Nanobody changes at the helix and strands of an ABM domain protein

A tyrosine on one of the target's helices is the landmark of this site, with a glutamate a turn away and a stretch of β-strands alongside. The target is an ABM domain-containing protein from Gammaproteobacteria, and the binder is a nanobody. Every structure here is computed, and every statement about binding comes from a prediction, not a measurement.

Target sequence: MTIQADKKVVQTADTINNLVIVDIKPEFNQKFKAVVVLEMAQSLKVEDGVLAMYALTKKDNPNRWYFYEIYASEQAYQQHSQTPHFKDYLDQTAEMVQDKQAIEIVPSLLMNKGGLSFRD

Starting nanobody: QVQLVEYGGGSVQAGGYLRLSCVASGSKFLFNYMGWYRQAPGKERELVASINEFSRANYADSVKGRFTISRDNAKNTVYLQMNSLKPEDTAVYYCAASRSGGSGYDYWGQGTQVTVSS

Modelled complex:
Amino acid sequence: MTIQADKKVVQTADTINNLVIVDIKPEFNQKFKAVVVLEMAQSLKVEDGVLAMYALTKKDNPNRWYFYEIYASEQAYQQHSQTPHFKDYLDQTAEMVQDKQAIEIVPSLLMNKGGLSFRD
Amino acid sequence: QVQLVEYGGGSVQAGGYLRLSCVASGSKFLFNYMGWYRQAPGKERELVASINEFSRANYADSVKGRFTISRDNAKNTVYLQMNSLKPEDTAVYYCAASRSGGSGYDYWGQGTQVTVSS
């Protein structure tokens, strides 16, 4: 009986970690959520180079979004930024965004049990 | 409307340095990529350096170790520190910016002349 091992995602020197804060104009928060959740789901589904995507809001300010994203490489991030679904996301959300901060980070430790997901 | 304006060009002797800046105005969004291209007389325009919104940079081989690109997202400004300049660096330097990734830049400045004399 042959058991095929699960393909593990291995973080290497080339993996890319992006932290983004996006402030949404209040009148667009629900529409923004609908758009961004679909874009992130599509990215994870079709882009082998997208390793993880997390979207969160600040508890006392639902218009402040935090995105933490892991890509297999800089090339994978560049390919993601060229996709039709990412460009569509940018077009749809252009008027909704009040501010965007791209934060330079260095991961010190990334761990999980695998199989973690949540979509409200 | 988005406008890119370059500053800092000029003439220097070989071995000298210059710092270019490019200020983007009229944009309500953070550019995915900003970069510097250059074009010498009779030559094709070539990439010098690019930088994404997370400040990860890419350089042409001819400038690696001598030029440093950086950006200030709050000011929508990109910089090019040019050290150890050579006569071969003489060109018009153009600022470029794009909203999404790829080789296509959506916005271009008018250019600034850099002249390096031997």
């Amino acid at each position: 009986m042959t058991i095929q091992a699960d393909k593990k995602v291995v973080q290497t020197a080339d993996t890319i970690n992006n932290l983004v804060i996006v402030d949404i104009k209040p009148e667009f928060n629900q529409k923004f959520k609908a758009v961004v959740v679909l874009e992130m789901a599509q990215s994870l589904k079709v882009e082998d180079g997208v390793l993880a995507m997390y979207a969160l809001t600040k508890k006392d300010n639902p218009n402040r979004w935090y995105f933490y994203e892991i890509y297999a490489s800089e090339q994978a991030y560049q390919q993601h930024s060229q996709t039709p679904h990412f460009k569509d996301y940018l077009d749809q959300t252009a008027e909704m965004v009040q501010d965007k901060q791209a934060i330079e980070i260095v991961p010190s430790l990334l761990m999980n049990k695998g199989g973690l997901s949540f979509r409200d | 409307q988005v406008q890119l304006v370059e500053y800092g060009g000029g003439s220097v002797q070989a071995g000298g340095y210059l710092r270019l800046s490019c200020v983007a105005s009229g944009s309500k969004f953070l550019f995915n990529y900003m970069g510097w291209y250059r074009q010498a007389p009779g030559k094709e325009r070539e990439l010098v350096a690019s930088i994404n919104e997370f400040s990860r940079a890419n350089y042409a081989d001819s400038v690696k170790g001598r030029f440093t690109i950086s950006r200030d997202n709050a000011k929508n400004t990109v910089y090019l520190q040019m050290n150890s300049l050579k006569p071969e660096d003489t060109a018009v330097y153009y600022c470029a910016a794009s909203r999404s990734g790829g080789s296509g830049y959506d916005y271009w400045g008018q250019g600034t002349q850099v002249t390096v004399s031997s």

Numbering is sequential along each chain, not by an antibody scheme. At the start, the nanobody's CDR1 and CDR2 loops hydrogen-bond to that tyrosine, the target's Tyr77. CDR2 also reaches the target's Glu74 and lies across the strands, while CDR3 meets the helical surface at Ser81, Lys87 and Leu90. Each mutant is built on the current lead, initially this design, and compared with it.

1. A note on R99S with G101A: predicted binding goes down. In CDR3, Arg99 had rested against the target's Leu90, and Gly101 had made a backbone-to-backbone hydrogen bond with the target's Ser81. The mutant cannot be placed reliably. Serine may be too short, or alanine's methyl may crowd a close backbone approach. Neither change is kept.

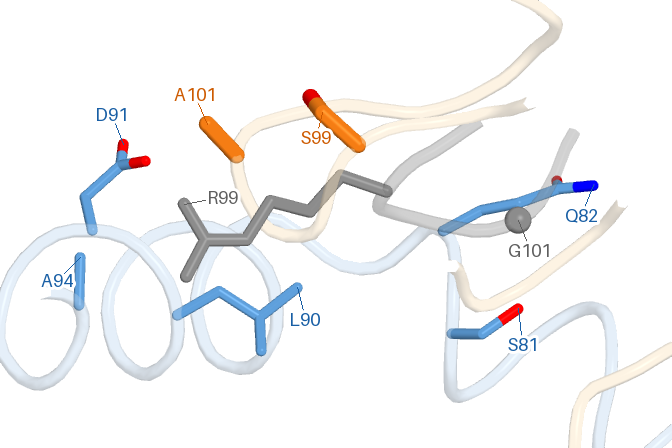
R99S and G101A laid onto the earlier pose near the target's Ser81 and Leu90, with old side chains gray, new ones orange and target residues blue. The close-ups each come from a single predicted structure, whose polar contacts are dashed; the text goes by what most predictions agree on, which may be fewer bonds.

2. S103L with G104D is worth a look, because it hardly moves predicted binding. Neither CDR3 position had a steady contact before. Now Leu103 grazes the target's Gln78 and Gln82, and Asp104 forms a salt bridge with the target's Lys87. An exposed ion pair may repay little more than the cost of shedding its water. The current lead stays.

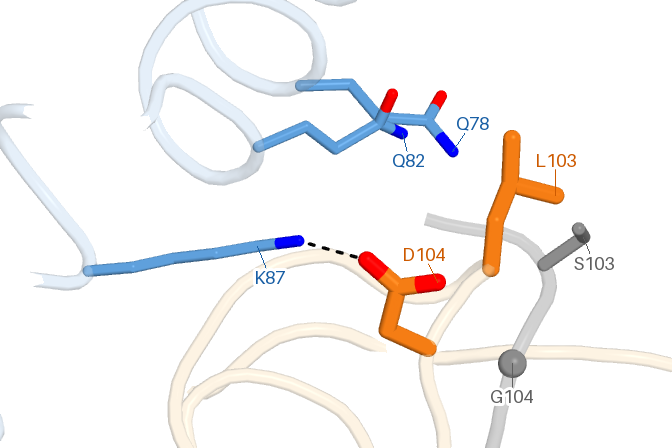
S103L and G104D with the target's Gln78, Gln82 and Lys87.

3. S55K with G104D makes predicted binding stronger. In CDR2, Lys55 lies against the target's Glu104, giving up serine's hydrogen bond but bringing a complementary charge. The binder's Asp104 again pairs with the target's Lys87, and its Asn32 gains a hydrogen bond to the target's Lys100. Since G104D also appeared in a tie, the lysine is a tempting explanation, but neither change is tested alone. Both go into the current lead.

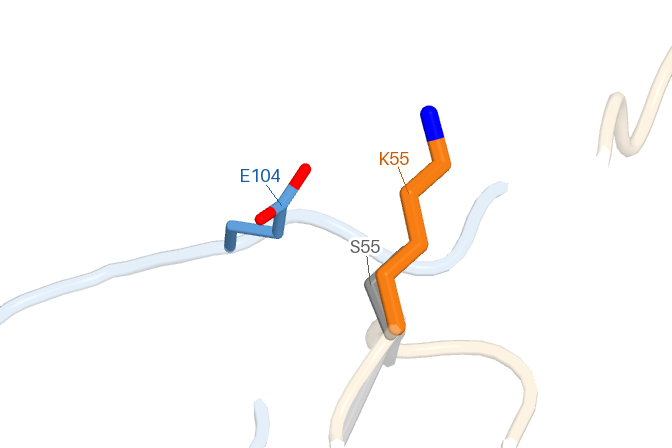
S55K beside the target's Glu104.

4. Against the current lead, R56H with G101Q likely loses on binding, and by a wide margin. Arg56 in CDR2 had lain along the target's Ile16 and Glu74, hydrogen-bonding to Asn18 and forming a salt bridge with Glu74. Histidine is shorter and mostly neutral, while glutamine adds bulk where Gly101 met the target's Ser81. Either could explain why no convincing complex emerges, and both are dropped.

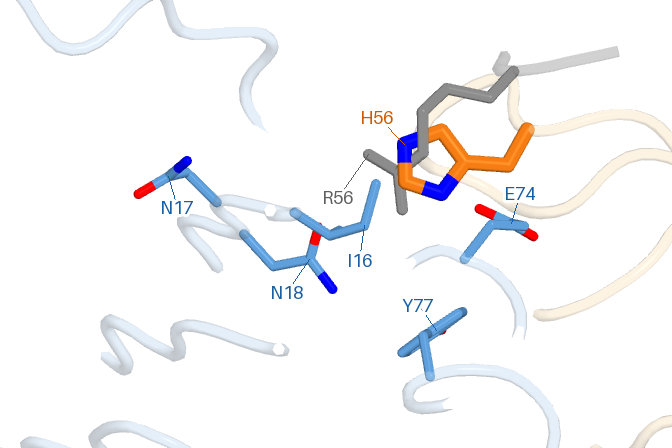
R56H among the target's Ile16, Asn18 and Glu74.

5. Once Y33L and G101E are introduced, the nanobody is predicted to bind more weakly. Tyr33 in CDR1 had hydrogen-bonded to the target's Glu74 and leaned on Tyr77 and Gln78, whereas leucine holds no lasting contact. Glu101 only brushes the target's Ser81, without glycine's backbone bond. The binder's Glu53 also loses its bond to Tyr77, and its Ser100 leaves Lys87. The pair is discarded.

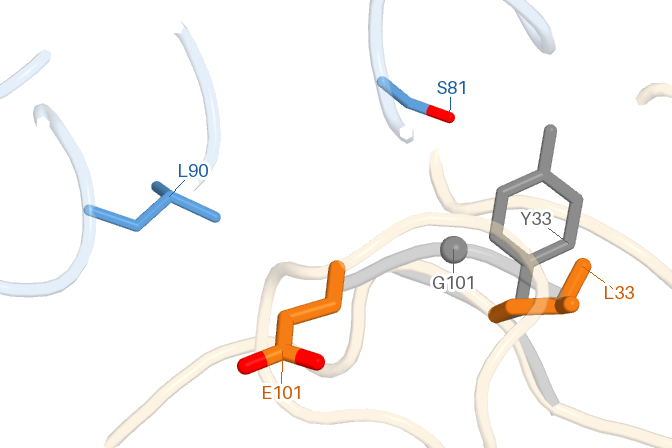
Y33L and G101E near the target's Ser81 and Leu90, with the old binder laid onto the new pose.

6. With E53Q and F54P, predicted binding goes down sharply. In CDR2, Glu53 had a hydrogen bond to the target's Tyr77, a salt bridge with Lys100 and contact with Ala102. Phe54 had nestled among the target's Asn18, Val20, Tyr77 and Ala102. The mutant removes both charge and aromatic ring, and proline restricts the backbone. It finds no dependable pose and is set aside.

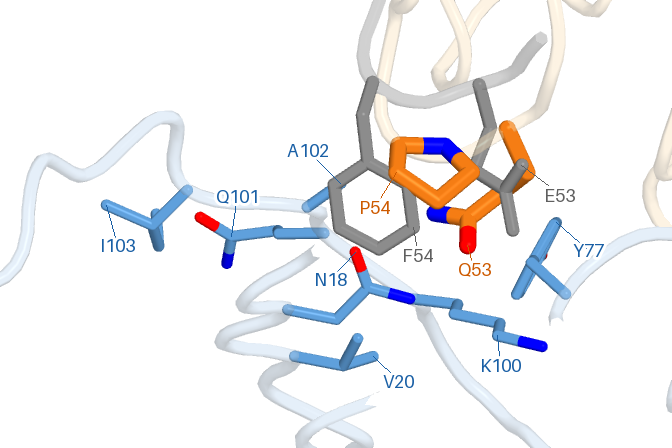
E53Q and F54P facing the target's Asn18, Val20, Tyr77, Lys100 and Ala102.

7. Y33W with N52T deserves a look, because it leaves predicted binding about where it was. Trp33 keeps tyrosine's contact with the target's Tyr77 and Gln78 but not its hydrogen bond to Glu74. In CDR2, Thr52 only skims Glu74, to which asparagine had also bonded. Those bonds seem dispensable in this combination, perhaps because the larger ring compensates. The current lead is unchanged.

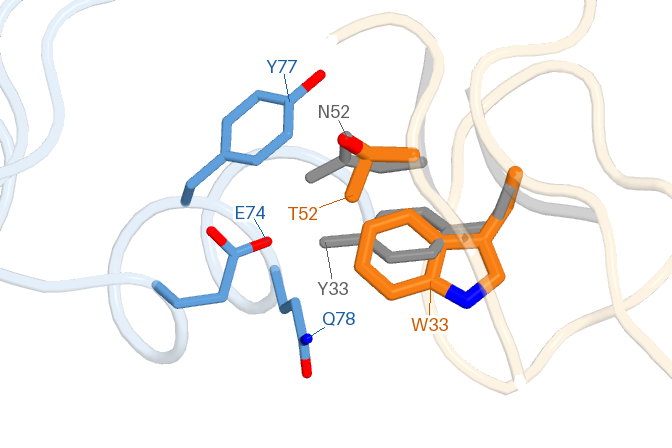
Y33W and N52T beside the target's Glu74, Tyr77 and Gln78.

8. G102Y makes modelled binding stronger. This CDR3 glycine had scarcely reached the target's Gln78 and Gln82. Tyrosine settles against Gln78 and makes a backbone hydrogen bond to Ser81, so it probably both covers the helix surface and steadies the loop. The gain comes despite lost hydrogen bonds from the binder's Asn32, Tyr33 and Glu53 to the target's Lys100, Glu74 and Tyr77, respectively. Tyr102 joins the current lead.

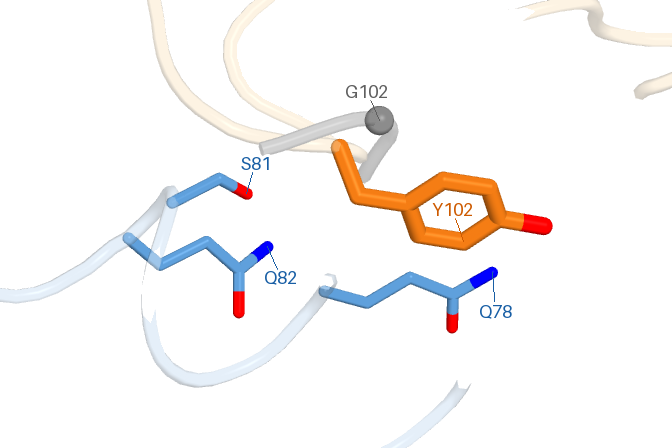
G102Y with the target's Gln78, Ser81 and Gln82.

9. Against the current lead, F54M with Y102E likely loses heavily on binding. Met54 still meets the target's Asn18 and Ala102 but trades Val20 for Leu19. Glu102 hydrogen-bonds to the target's Gln78, in place of the ring contact and the backbone bond to Ser81. The binder's Glu53 regains its bond to Tyr77 but loses its salt bridge with Lys100. Flexible side chains seem poor substitutes for these rings, though their separate costs are unknown. Neither is retained.

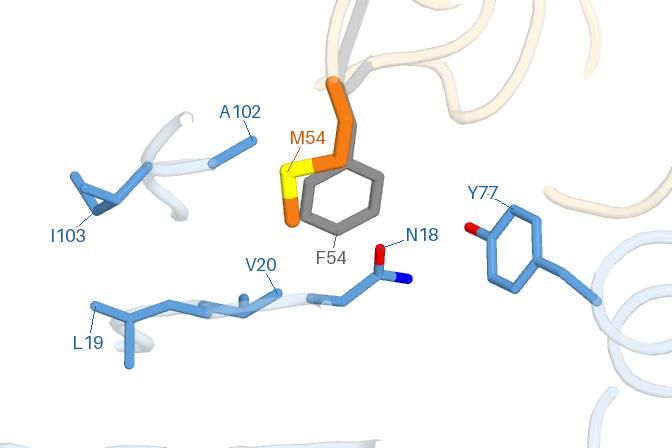
F54M among the target's Asn18, Leu19, Val20 and Ala102.

10. Once N52I is introduced, the nanobody becomes a much weaker binder in the prediction. Isoleucine gives up the hydrogen bond to the target's Glu74 and presses on Tyr77. The binder's Tyr33 loses contact with Tyr77, and its Gly101 and Tyr102 lose their backbone bonds to Ser81. Threonine was tolerated here alongside Trp33 without the Glu74 bond, so the likelier problem is hydrophobic bulk unseating the neighbors. Asn52 stays.

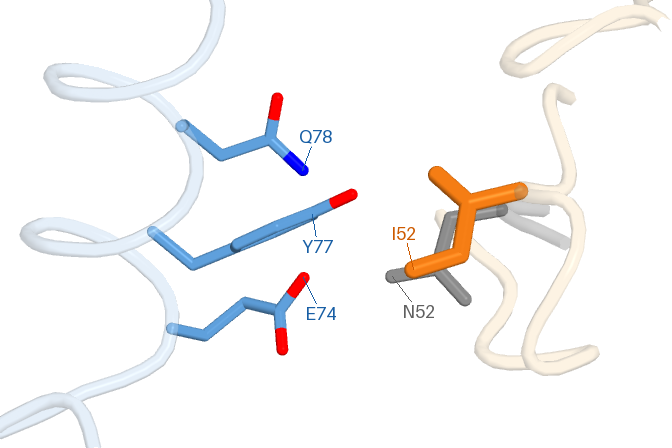
N52I near the target's Glu74, Tyr77 and Gln78.

11. A note on F54N: predicted binding falls steeply. Phenylalanine had covered the target's Asn18, Val20 and Ala102, and with asparagine the binder has no trustworthy placement. As a lone change, this shows that the position matters in its own right, presumably because a small polar amide cannot cover that largely nonpolar strand surface. Phe54 stays.

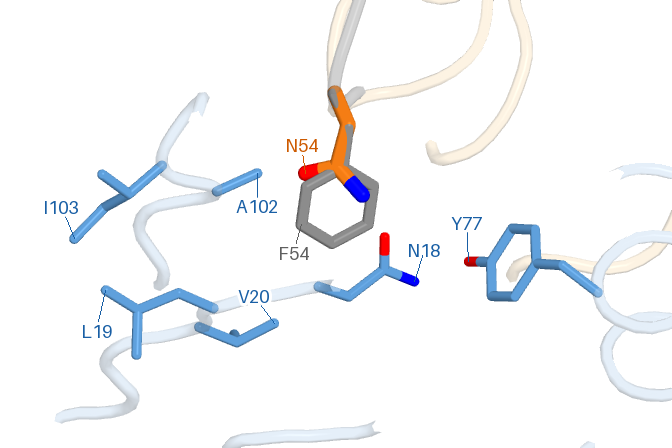
F54N laid onto the earlier pose by the target's Asn18, Val20 and Ala102.

12. S103L with Y105F is worth a look, because it improves predicted binding. Ser103 had by now acquired a hydrogen bond to the target's Gln82, which leucine gives up without finding a steady partner. CDR3 position 105 has no persistent target contact as either tyrosine or phenylalanine. The contacts do not explain the gain, and neither change can be credited alone. Both enter the current lead.

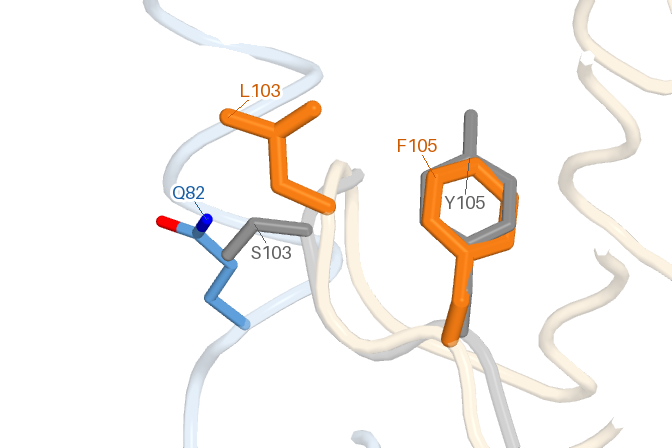
S103L and Y105F with the target's Gln82.

13. Y33G with F54E makes predicted binding far weaker. Glycine removes the ring that leaned on the target's Tyr77, and glutamate brings a charge to the spot where Phe54 covered Asn18, Val20 and Ala102. Burying a carboxylate there would probably be costly. No credible bound arrangement appears, and the current lead stands.

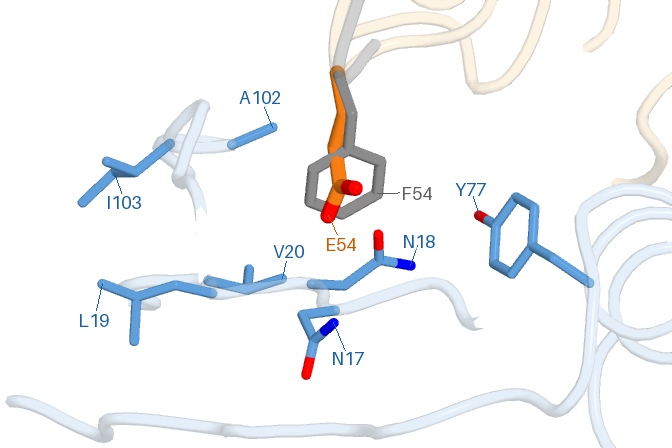
F54E laid onto the earlier pose near the target's Asn18, Val20 and Ala102.

14. Against the current lead, Y33P with F54V likely loses badly on binding. The same ring contacts are at stake, Tyr33 with the target's Tyr77 and Phe54 with the strands, and the pose is again unresolved. Valine is hydrophobic but probably too short, and proline may also distort CDR1. Both are dropped.

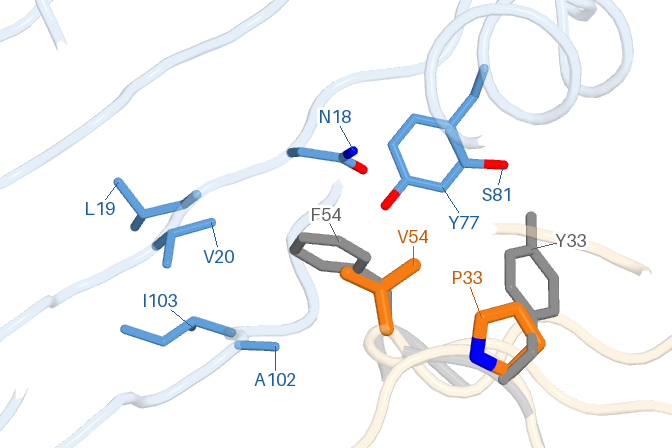
Y33P and F54V laid onto the earlier pose near the target's Val20, Tyr77 and Ala102.

15. Once Y102S is introduced, the nanobody is expected to bind much more weakly. Tyrosine had rested on the target's Gln78, with backbone hydrogen bonds to Ser81 and Gln82. Serine makes only glancing contact with Gln82, and the neighboring Gly101 loses its backbone bond to Ser81. This suggests that the ring holds the loop where its backbone can pair with the target. Tyr102 stays.

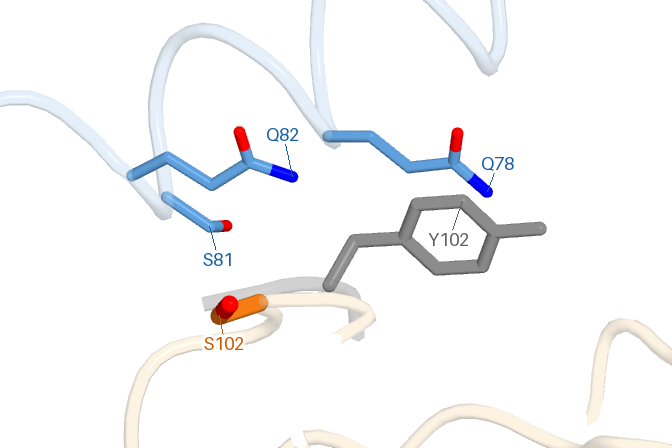
Y102S beside the target's Gln78, Ser81 and Gln82.

16. With Y33S, predicted binding goes down. Serine keeps no stable contact where tyrosine met the target's Tyr77. The binder rearranges: Asn32 switches its hydrogen bond from Tyr77 to Lys100, Glu53 and Phe54 pick up Tyr77, and Gly101 loses its backbone bond to Ser81. The new contacts apparently fail to make up for the missing ring, and the change is not kept.

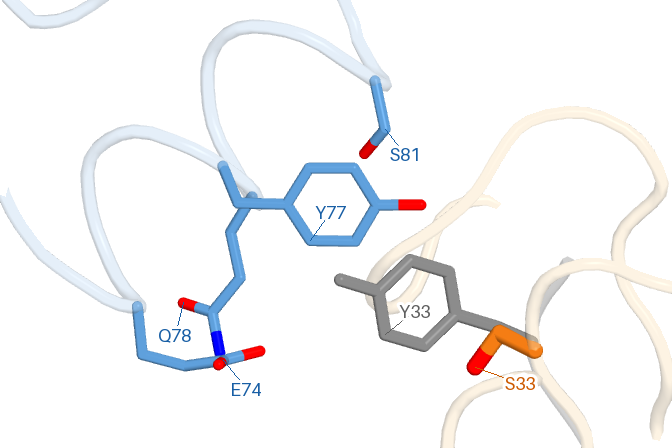
Y33S with the target's Glu74, Tyr77, Gln78 and Ser81.

The best design overall is mutant 12, which carries S55K, G102Y, S103L, G104D and Y105F. Its modelled interface is confident, and its predicted binding is far better than the starting nanobody's.

Final sequence: QVQLVEYGGGSVQAGGYLRLSCVASGSKFLFNYMGWYRQAPGKERELVASINEFKRANYADSVKGRFTISRDNAKNTVYLQMNSLKPEDTAVYYCAASRSGYLDFDYWGQGTQVTVSS

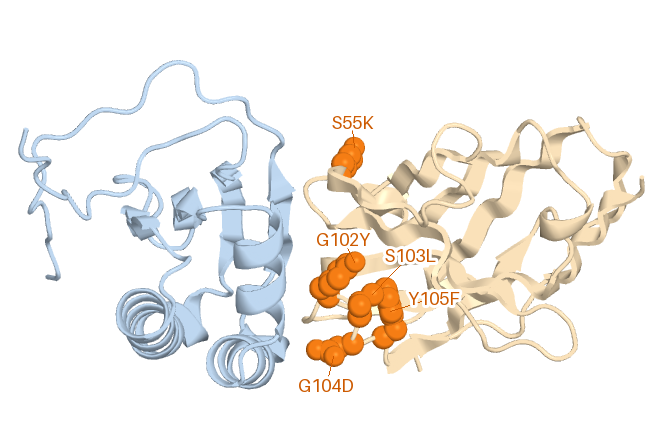
The whole final complex, with the target pale blue, the binder pale orange and the side chains that differ from the start as orange spheres.

For this target, the predictions favor aromatic rings at three binder positions. Phe54 covers the target's Asn18, Val20 and Ala102, and every mutant replacing it fares far worse. Tyr102 rests on the target's Gln78 and seems to support backbone bonding to Ser81 and Gln82. Position 33 needs a ring against the target's Tyr77, either tyrosine or, in the one pairing tried, tryptophan.

Around these rings, the favored design matches charges: the binder's Glu53, Lys55, Arg56 and Asp104 form salt bridges with the target's Lys100, Glu104, Glu74 and Lys87, respectively. Its Arg99 lies along the target's Leu90 and Ala94, and its Gly101 pairs with the backbone of Ser81. These positions were only changed in pairs, so their individual worth is less certain.

The predictions argue for a small polar residue at binder position 52 and against hydrophobic bulk there. They also argue against trading the rings for small, flexible or charged side chains and, more tentatively, against any side chain at position 101.